# Reading a minibinder's interface with a DUF1064 protein

The target is a DUF1064 domain-containing protein found in metagenomes; the sequence may represent just one domain.

Target sequence: MRWTEEQYETFRKGREKRRPAPVKKRDGMNKTEAAYGEHLEMLKKAGEIVDYRFEPLKLRLADKTYYNPDYLVIYPGHFEIHEVKGFWRDDARLKIKVAAEMFPWFLFRAIQRDGKGWRYEEF

The binder is a helical miniprotein of 78 residues.

Starting sequence: MTEREREIEAIGSALVALAAYETGSINEEEFIEKLREALSEMADKEAGKELFEKAVKILEEGGDLQKLFYEFVDEIKR

Backbone model:
Amino acid sequence: MRWTEEQYETFRKGREKRRPAPVKKRDGMNKTEAAYGEHLEMLKKAGEIVDYRFEPLKLRLADKTYYNPDYLVIYPGHFEIHEVKGFWRDDARLKIKVAAEMFPWFLFRAIQRDGKGWRYEEF
Amino acid sequence: MTEREREIEAIGSALVALAAYETGSINEEEFIEKLREALSEMADKEAGKELFEKAVKILEEGGDLQKLFYEFVDEIKR
């Protein structure tokens, strides 16, 4: 792991100390995020991806505007950010588009449940 | 995890740190520390040291860190 659990926790806790306590939300990921995580785990076991990380980073897109990707997906030759969406809000697609332009070393994808499988949209 | 996979994981961590640095979430000193930590996780310790030194030199002189890291990924992904 690129950031150890301790390093990640230290980073996260440092930011919390300088801000009001964050609104506690979703203990456990939502059902669609969890199902996609299980799919990624299967891909990792099959050797199609090297690894994946849930909520890998917080991207500052502009003053007071942040994007928290759902997954970093590590392929043998490149790196992708996957955003799992149950439904689209207008600002969510905009944020992904901005992030994709700002960070060209990641391929950004939106992921939606599509029957028993998944539908992908590239940015 | 294979040694090649450890190298790719380390590059993933370096690229996450780069995104944090370029957005101003961390300063240059913090970025260099995170690069050092990420690249020290490589299985090939000599390659990790060389890559870190190249990365720091690019920071000092200006240049394309993304290109450095992806050239390394291309070199090892066979």

The target's site spans strands bearing Val50, Asp51, Arg53, Ile74 and Phe79, and loops bearing Pro56 to Lys58, Pro76, Gly77 and Trp105. The binder meets it with helices 1 and 4.

All structures and binding changes here are computed, and none is confirmed by measurement. Substitutions are always in the binder, and each design is built on and compared with the current lead, initially the starting sequence.

## 1. Ile8Tyr + Glu9Lys + Tyr70Met

In helix 1, Ile8 touches target Pro76 and Phe79, while Glu9 pairs with target Arg53 but sits near the like-charged Asp51. In helix 4, Tyr70 packs against target His78, Phe79 and Trp105, hydrogen-bonding to the backbone of the latter two. Do these substitutions improve binding, or are they a liability?

Prediction: They improve binding, and this design becomes the current lead.

The binder shifts. Tyr8 lies on target Pro76 and Gly77, Lys9 forms a salt bridge with Asp51, and Met70 keeps Phe79 and Trp105 without the hydrogen bonds. Turning repulsion into attraction plausibly helps, though no substitution is isolated.

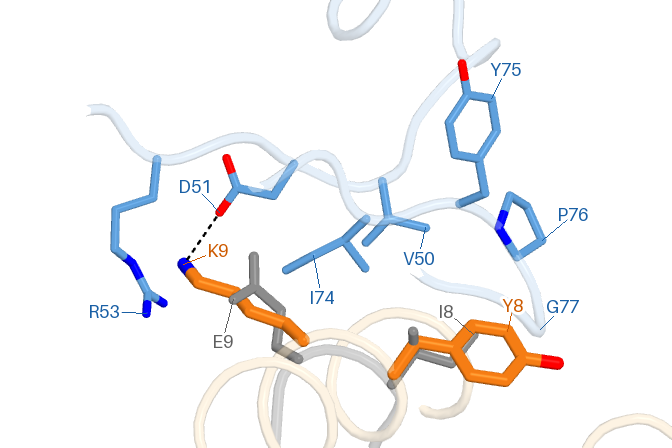
Ile8Tyr and Glu9Lys near target Asp51, Arg53 and Pro76, with old side chains gray, new ones orange and target residues blue. In every panel, a dashed line is a polar contact in that particular model; the text goes by what most predictions agree on, which may be fewer bonds.

## 2. Leu15Ala + Ala19Leu + Thr23Gly

Along helix 1, Leu15 touches target Phe79, Trp105 and Phe106; Ala19 touches Phe103; and Thr23 touches Arg60 and Phe103. Does the binder bind better with these substitutions?

Prediction: No, far worse.

No reliable binding arrangement emerges. Shrinking Leu15 may strip away hydrophobic packing, leucine may crowd position 19, and glycine may loosen the helix.

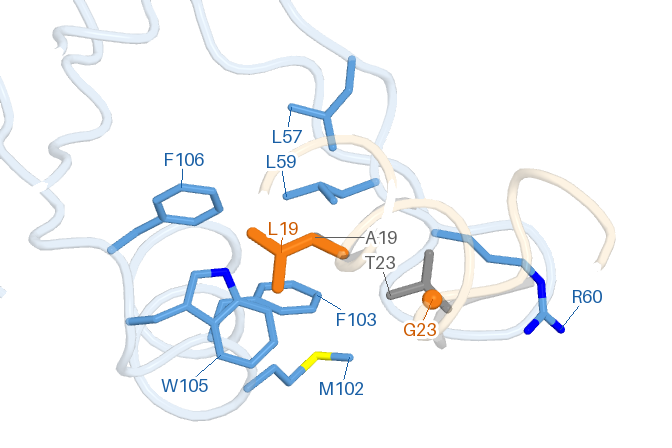
Ala19Leu and Thr23Gly, overlaid on the lead's pose, near target Arg60 and Phe103.

## 3. Glu5Ala + Gly12Ala + Ser25Ala

In helix 1, Glu5 rests on target Val50, and Gly12 only grazes Leu72 and Phe79. The binder's loop residue Ser25 hydrogen-bonds to the target's Lys58 backbone. What consequence do three alanines have?

Prediction: Binding becomes stronger, making this the current lead.

Ala12 packs against target Ile74 and Phe79, Ala5 only brushes Val50, and Ala25 has no lasting contact. A methyl group at 12 could fill a small hydrophobic gap and steady the helix, but the credit belongs to the set.

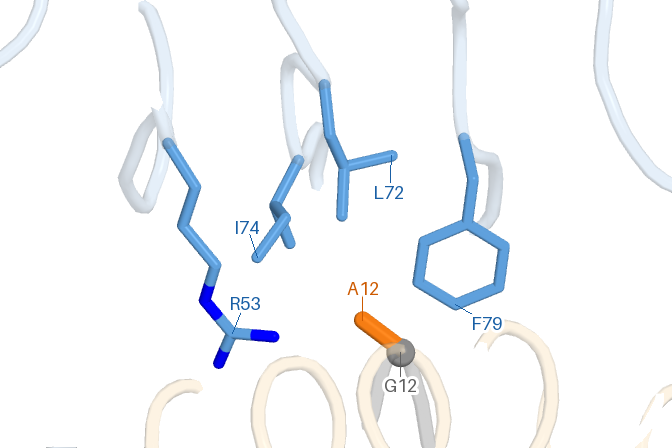
Gly12Ala near target Ile74 and Phe79, with the earlier binder overlaid on the new pose.

## 4. Lys9Tyr + Thr23Glu + Lys34Phe

Binder Lys9 lies against target Val50 and Asp51, and Thr23 against Arg60 and Phe103. Lys34, in helix 2, makes no regular contact. Is this combination deleterious to binding?

Prediction: Yes, it is deleterious.

Tyr9 hydrogen-bonds to target Asp51 and the Tyr52 backbone, Glu23 meets Met102, and Phe34 reaches the target's own Tyr8. However, the binder moves, and its Ala12, Ser13 and Leu15 lose target Ile74, Arg53 and Phe79, respectively. The new contacts apparently cannot repay these losses and the missing positive charge.

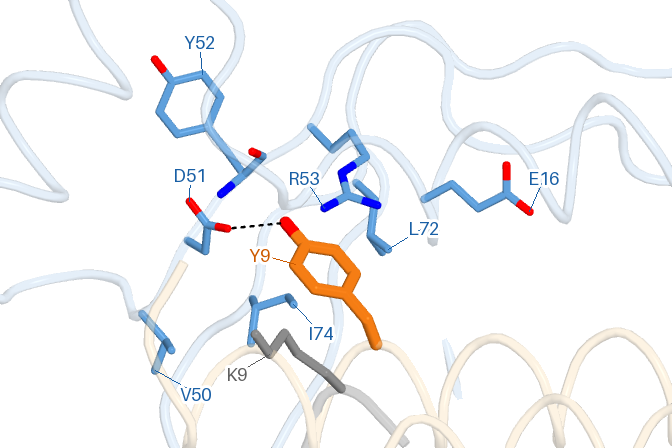
Lys9Tyr near target Asp51, Tyr52 and Arg53.

## 5. Ala19Asn

Ala19, in helix 1, packs against target Phe103. Would dropping this design from the panel mean missing a better binder?

Prediction: Yes; it binds better and becomes the current lead.

Asn19 rests on target Leu57 and hydrogen-bonds to the Lys58 backbone. As the binder resettles, its Val16 gains target Pro56, while its Leu15 and Leu18 leave Trp105. The amide probably anchors the helix by satisfying an exposed backbone group, which alanine's methyl cannot do.

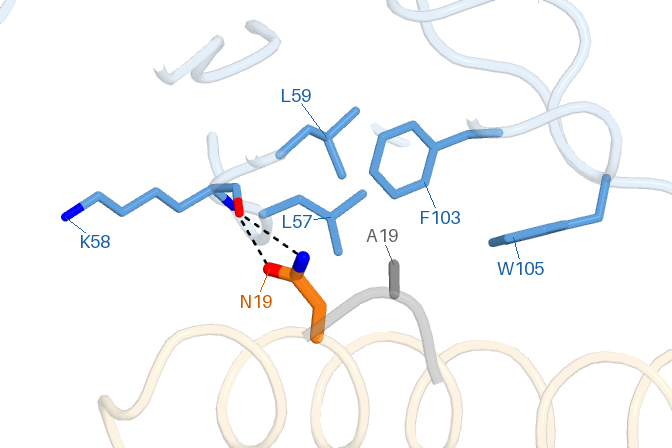
Ala19Asn near target Leu57, Lys58 and Phe103.

## 6. Ala5Glu

In the current lead, Ala5 sits against target Val50. Does restoring glutamate make the binder stick better?

Prediction: No, binding stays roughly where it is, and the lead keeps alanine.

Glu5 also touches target Val50. At target Arg53, binder Val16 gains a contact and binder Ser13 loses its hydrogen bond. Position 5 seems to accept either residue, hinting that Glu5Ala contributes little to design 3.

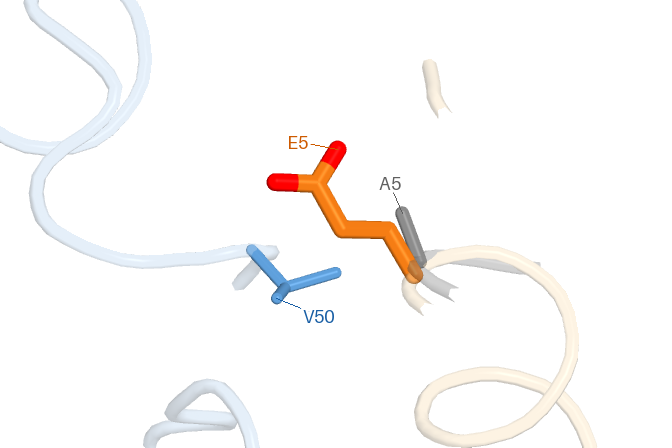
Ala5Glu beside target Val50.

## 7. Tyr8Ile

Binder Tyr8 covers target Pro76 and Gly77. Does returning to isoleucine improve binding, or is it a liability?

Prediction: Neither; it is neutral, and tyrosine stays.

Ile8 touches target Val50, Ile74, Pro76 and Phe79, while binder Val73 loses Gly77. Hydrophobic packing apparently serves here without an aromatic ring.

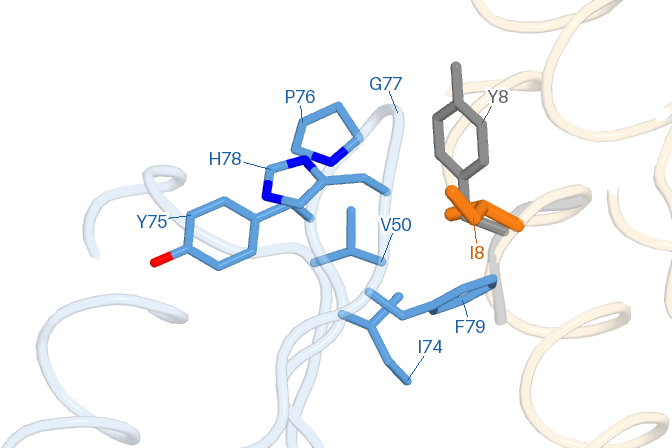
Tyr8Ile among target Val50, Ile74, Pro76 and Phe79.

## 8. Gln66Leu + Met70Ser + Lys77Gln

Along helix 4, Gln66 touches target Trp105, Met70 touches Phe79 and Trp105, and Lys77 touches Gly77. Does the binder bind better with these substitutions?

Prediction: No, much worse.

The binder shifts. Leu66 and Gln77 keep their predecessors' partners, but Ser70 has none. The likeliest cause is that a short, polar serine cannot span the two aromatic rings.

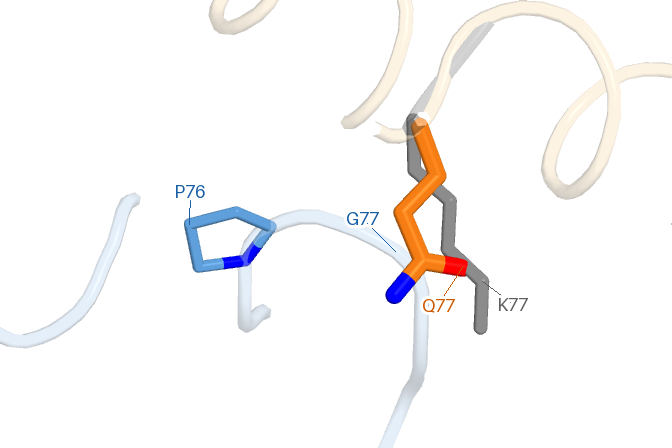
Lys77Gln near target Pro76 and Gly77, with the lead overlaid on the new pose.

## 9. Ala5Met + Ala12Val + Gln66Gly

Binder Ala5 contacts target Val50, Ala12 contacts Ile74 and Phe79, and Gln66 contacts Trp105. What consequence do these substitutions have for binding?

Prediction: Binding becomes far weaker.

The complex has no trustworthy model, so we can only infer. Branched valine may not fit at 12, and glycine at 66 removes a side chain from target Trp105 while possibly weakening helix 4.

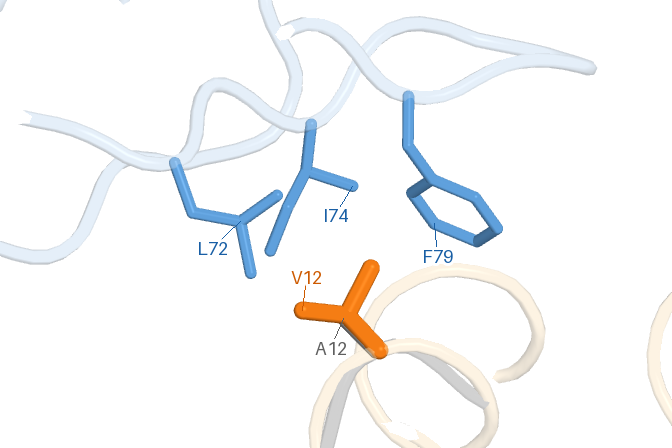
Ala12Val, overlaid on the lead's pose, near target Leu72, Ile74 and Phe79.

## 10. Ala5Glu + Tyr8Phe + Met70Phe

Binder Ala5 meets target Val50, Tyr8 meets Pro76 and Gly77, and Met70 meets Phe79 and Trp105. Is this set deleterious to binding?

Prediction: Yes, binding suffers.

In a shifted pose, Glu5 adds target Pro76, Phe8 lies along Gly77 to Phe79, and Phe70 touches Pro104 and Trp105 but misses Phe79. Binder Val73 and Lys77 both leave target Gly77. Since Ala5Glu alone is neutral, suspicion falls on the phenylalanines, perhaps especially the rigid ring at 70.

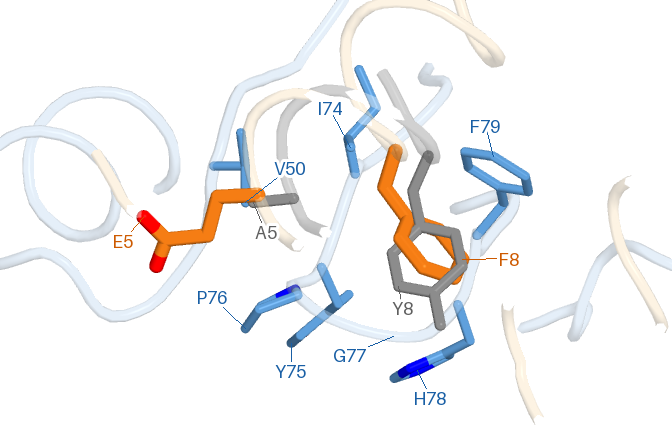
Tyr8Phe and Ala5Glu near target Val50, Pro76 and Phe79, with the lead overlaid on the new pose.

## 11. Glu30Tyr

Glu30, in helix 2, has no lasting contact with the target. Would leaving out this design mean missing a better binder?

Prediction: No, it binds about the same, and the lead is unchanged.

Tyr30 finds no stable partner either, presumably because it lies outside the interface.

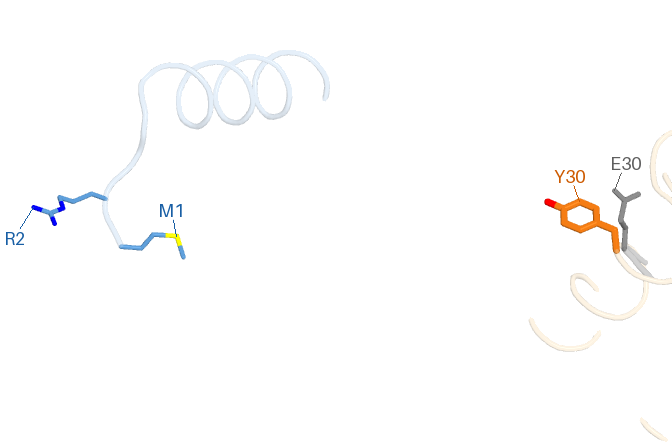
Glu30Tyr, shown with target Met1 and Arg2.

## 12. Leu15Lys + Gln66Ile + Lys77His

Binder Leu15 packs against target Phe79, Gln66 against Trp105, and Lys77 against Gly77. Do these substitutions make the binder stick better?

Prediction: No, they make binding far worse.

Lys15 still reaches target Phe79, but Ile66 and His77 disengage as the binder moves. Binder Ser13, Val16 and Met70 also lose target Arg53, Pro56 and Trp105, respectively. A charge on the hydrophobic face may be costly, as may helix 4's loosened hold.

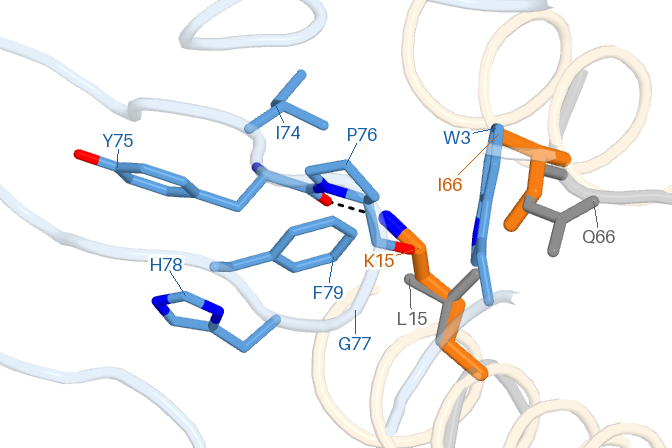
Leu15Lys and Gln66Ile, shown with target His78 and Phe79 and the lead overlaid on the new pose.

## 13. Ala5Leu + Ile11Thr + Ala12Leu

In helix 1, Ala5 touches target Val50, Ile11 touches Phe79, and Ala12 touches Ile74 and Phe79. Does this trio improve binding, or is it a liability?

Prediction: It is a severe liability.

No dependable pose is found. As in design 9, enlarging position 12 may pry the helix away, although position 5 grows in both designs and Thr11 offers less hydrophobic surface.

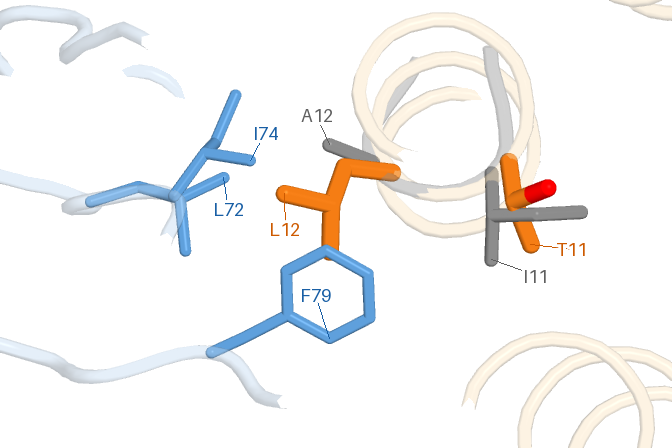
Ala12Leu and Ile11Thr, overlaid on the lead's pose, near target Ile74 and Phe79.

## 14. Asn19Thr

Binder Asn19 touches target Leu57 and hydrogen-bonds to the Lys58 backbone. Does the binder bind better with threonine?

Prediction: No, worse.

The binder shifts so that Thr19 touches target Phe103 and hydrogen-bonds to Trp105. Binder Leu15 regains target Trp105 and Phe106, but binder Val16 loses Pro56. Polarity alone seems insufficient: asparagine's reach to that particular backbone probably matters.

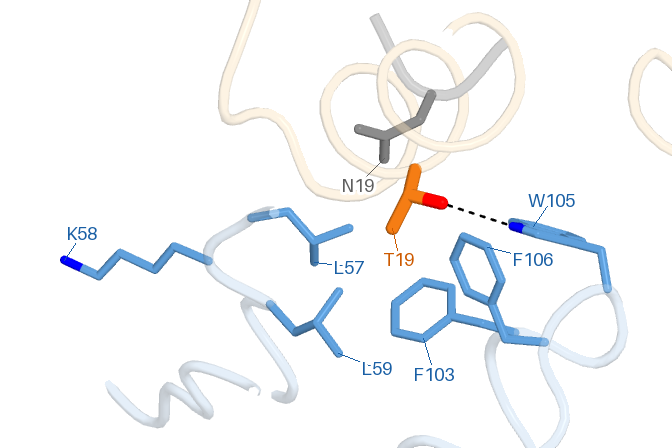
Asn19Thr near target Lys58, Phe103 and Trp105.

## 15. Tyr8Ile + Ser13Glu + Met70Trp

Binder Tyr8 lies on target Pro76 and Gly77, Ser13 hydrogen-bonds to Arg53, and Met70 spans Phe79 and Trp105. What consequence does this combination have?

Prediction: Binding becomes much weaker.

The pose changes. Ile8 touches target Pro76, Gly77 and Phe79, Glu13 forms a salt bridge with Arg53, and Trp70 keeps only Trp105. Tyr8Ile alone is neutral, so tryptophan's bulk or glutamate's length and charge may be responsible, despite the salt bridge.

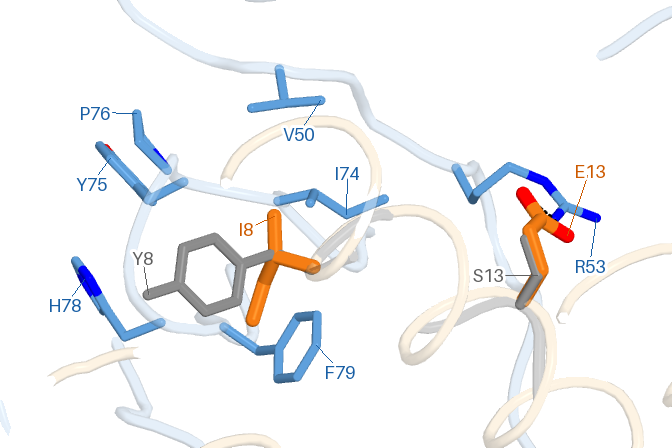
Tyr8Ile and Ser13Glu near target Arg53, Pro76 and Phe79, with the lead overlaid on the new pose.

## 16. Ala5Phe + Ala25Arg + Glu30Trp

Binder Ala5 rests on target Val50, while Ala25 and Glu30 make no regular contact. Are these substitutions deleterious to binding?

Prediction: Yes, strongly so.

The binder shifts, Phe5 leaves target Val50 and only skims Pro76, and Arg25 and Trp30 engage nothing consistently. Bulk at 5 may disturb the fit, but the contacts do not explain so large a decline.

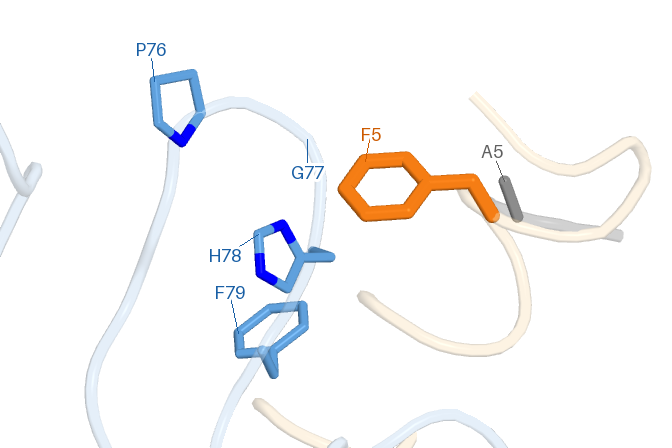
Ala5Phe near target Pro76 and Gly77, with the lead overlaid on the new pose.

## 17. Tyr8Met

Binder Tyr8 sits over target Pro76 and Gly77. Would setting this design aside mean missing a better binder?

Prediction: No, it binds about the same, so tyrosine remains.

Met8 runs along target Pro76 to Phe79, while binder Val73 loses Gly77. As with isoleucine, a different hydrophobic shape seems to do the same job.

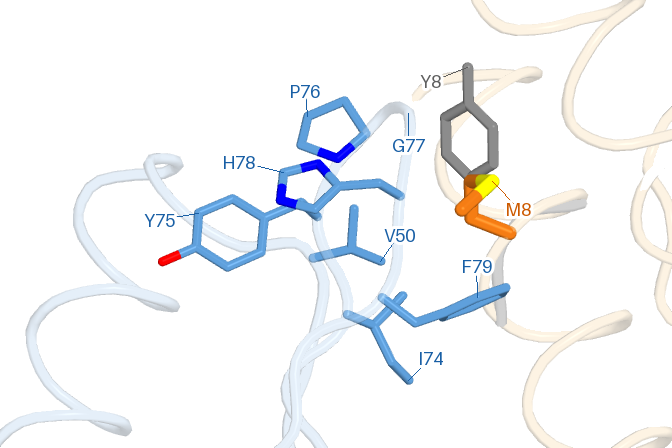
Tyr8Met near target Pro76, Gly77, His78 and Phe79.

## What this target wants from a binder

The best design overall is design 5, carrying Glu5Ala + Ile8Tyr + Glu9Lys + Gly12Ala + Ala19Asn + Ser25Ala + Tyr70Met. It is predicted to bind far better than the start, with a confidently modelled interface.

Final sequence: MTERAREYKAIASALVALNAYETGAINEEEFIEKLREALSEMADKEAGKELFEKAVKILEEGGDLQKLFMEFVDEIKR

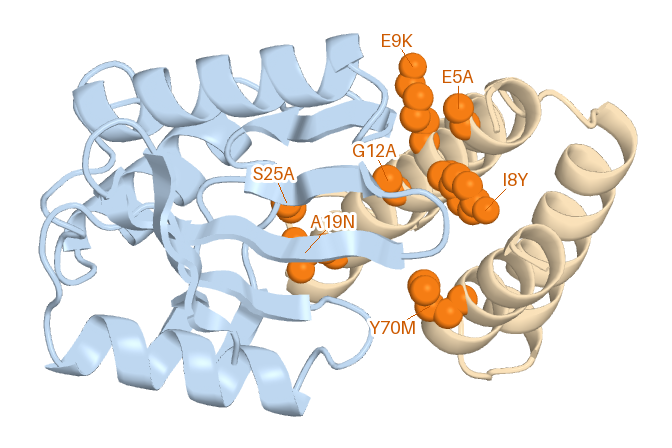
The whole final complex, with the target pale blue, the binder pale orange and side chains that differ from the start as orange spheres.

The predictions favor a hydrophobic cluster around target Phe79, supplied by binder Ile11, a small Ala12, Leu15, a flexible Met70 and Val73. Binder Met70 and Gln66 also hold target Trp105. Position 8 accepts tyrosine, isoleucine or methionine, and position 5 accepts alanine or glutamate.

Among polar contacts, they favor binder Lys9 opposite target Asp51, a small Ser13 beside Arg53, and Asn19 at the Lys58 backbone. Only the asparagine's predicted benefit is shown by single substitutions.

They disfavor threonine at 19. With less certainty, since these changes come in combinations, they also disfavor large hydrophobic residues at 5, anything bigger than alanine at 12, alanine or lysine at 15, and serine or aromatic rings at 70. Extra contacts appear to offer little when they displace the ones that seat the two helices.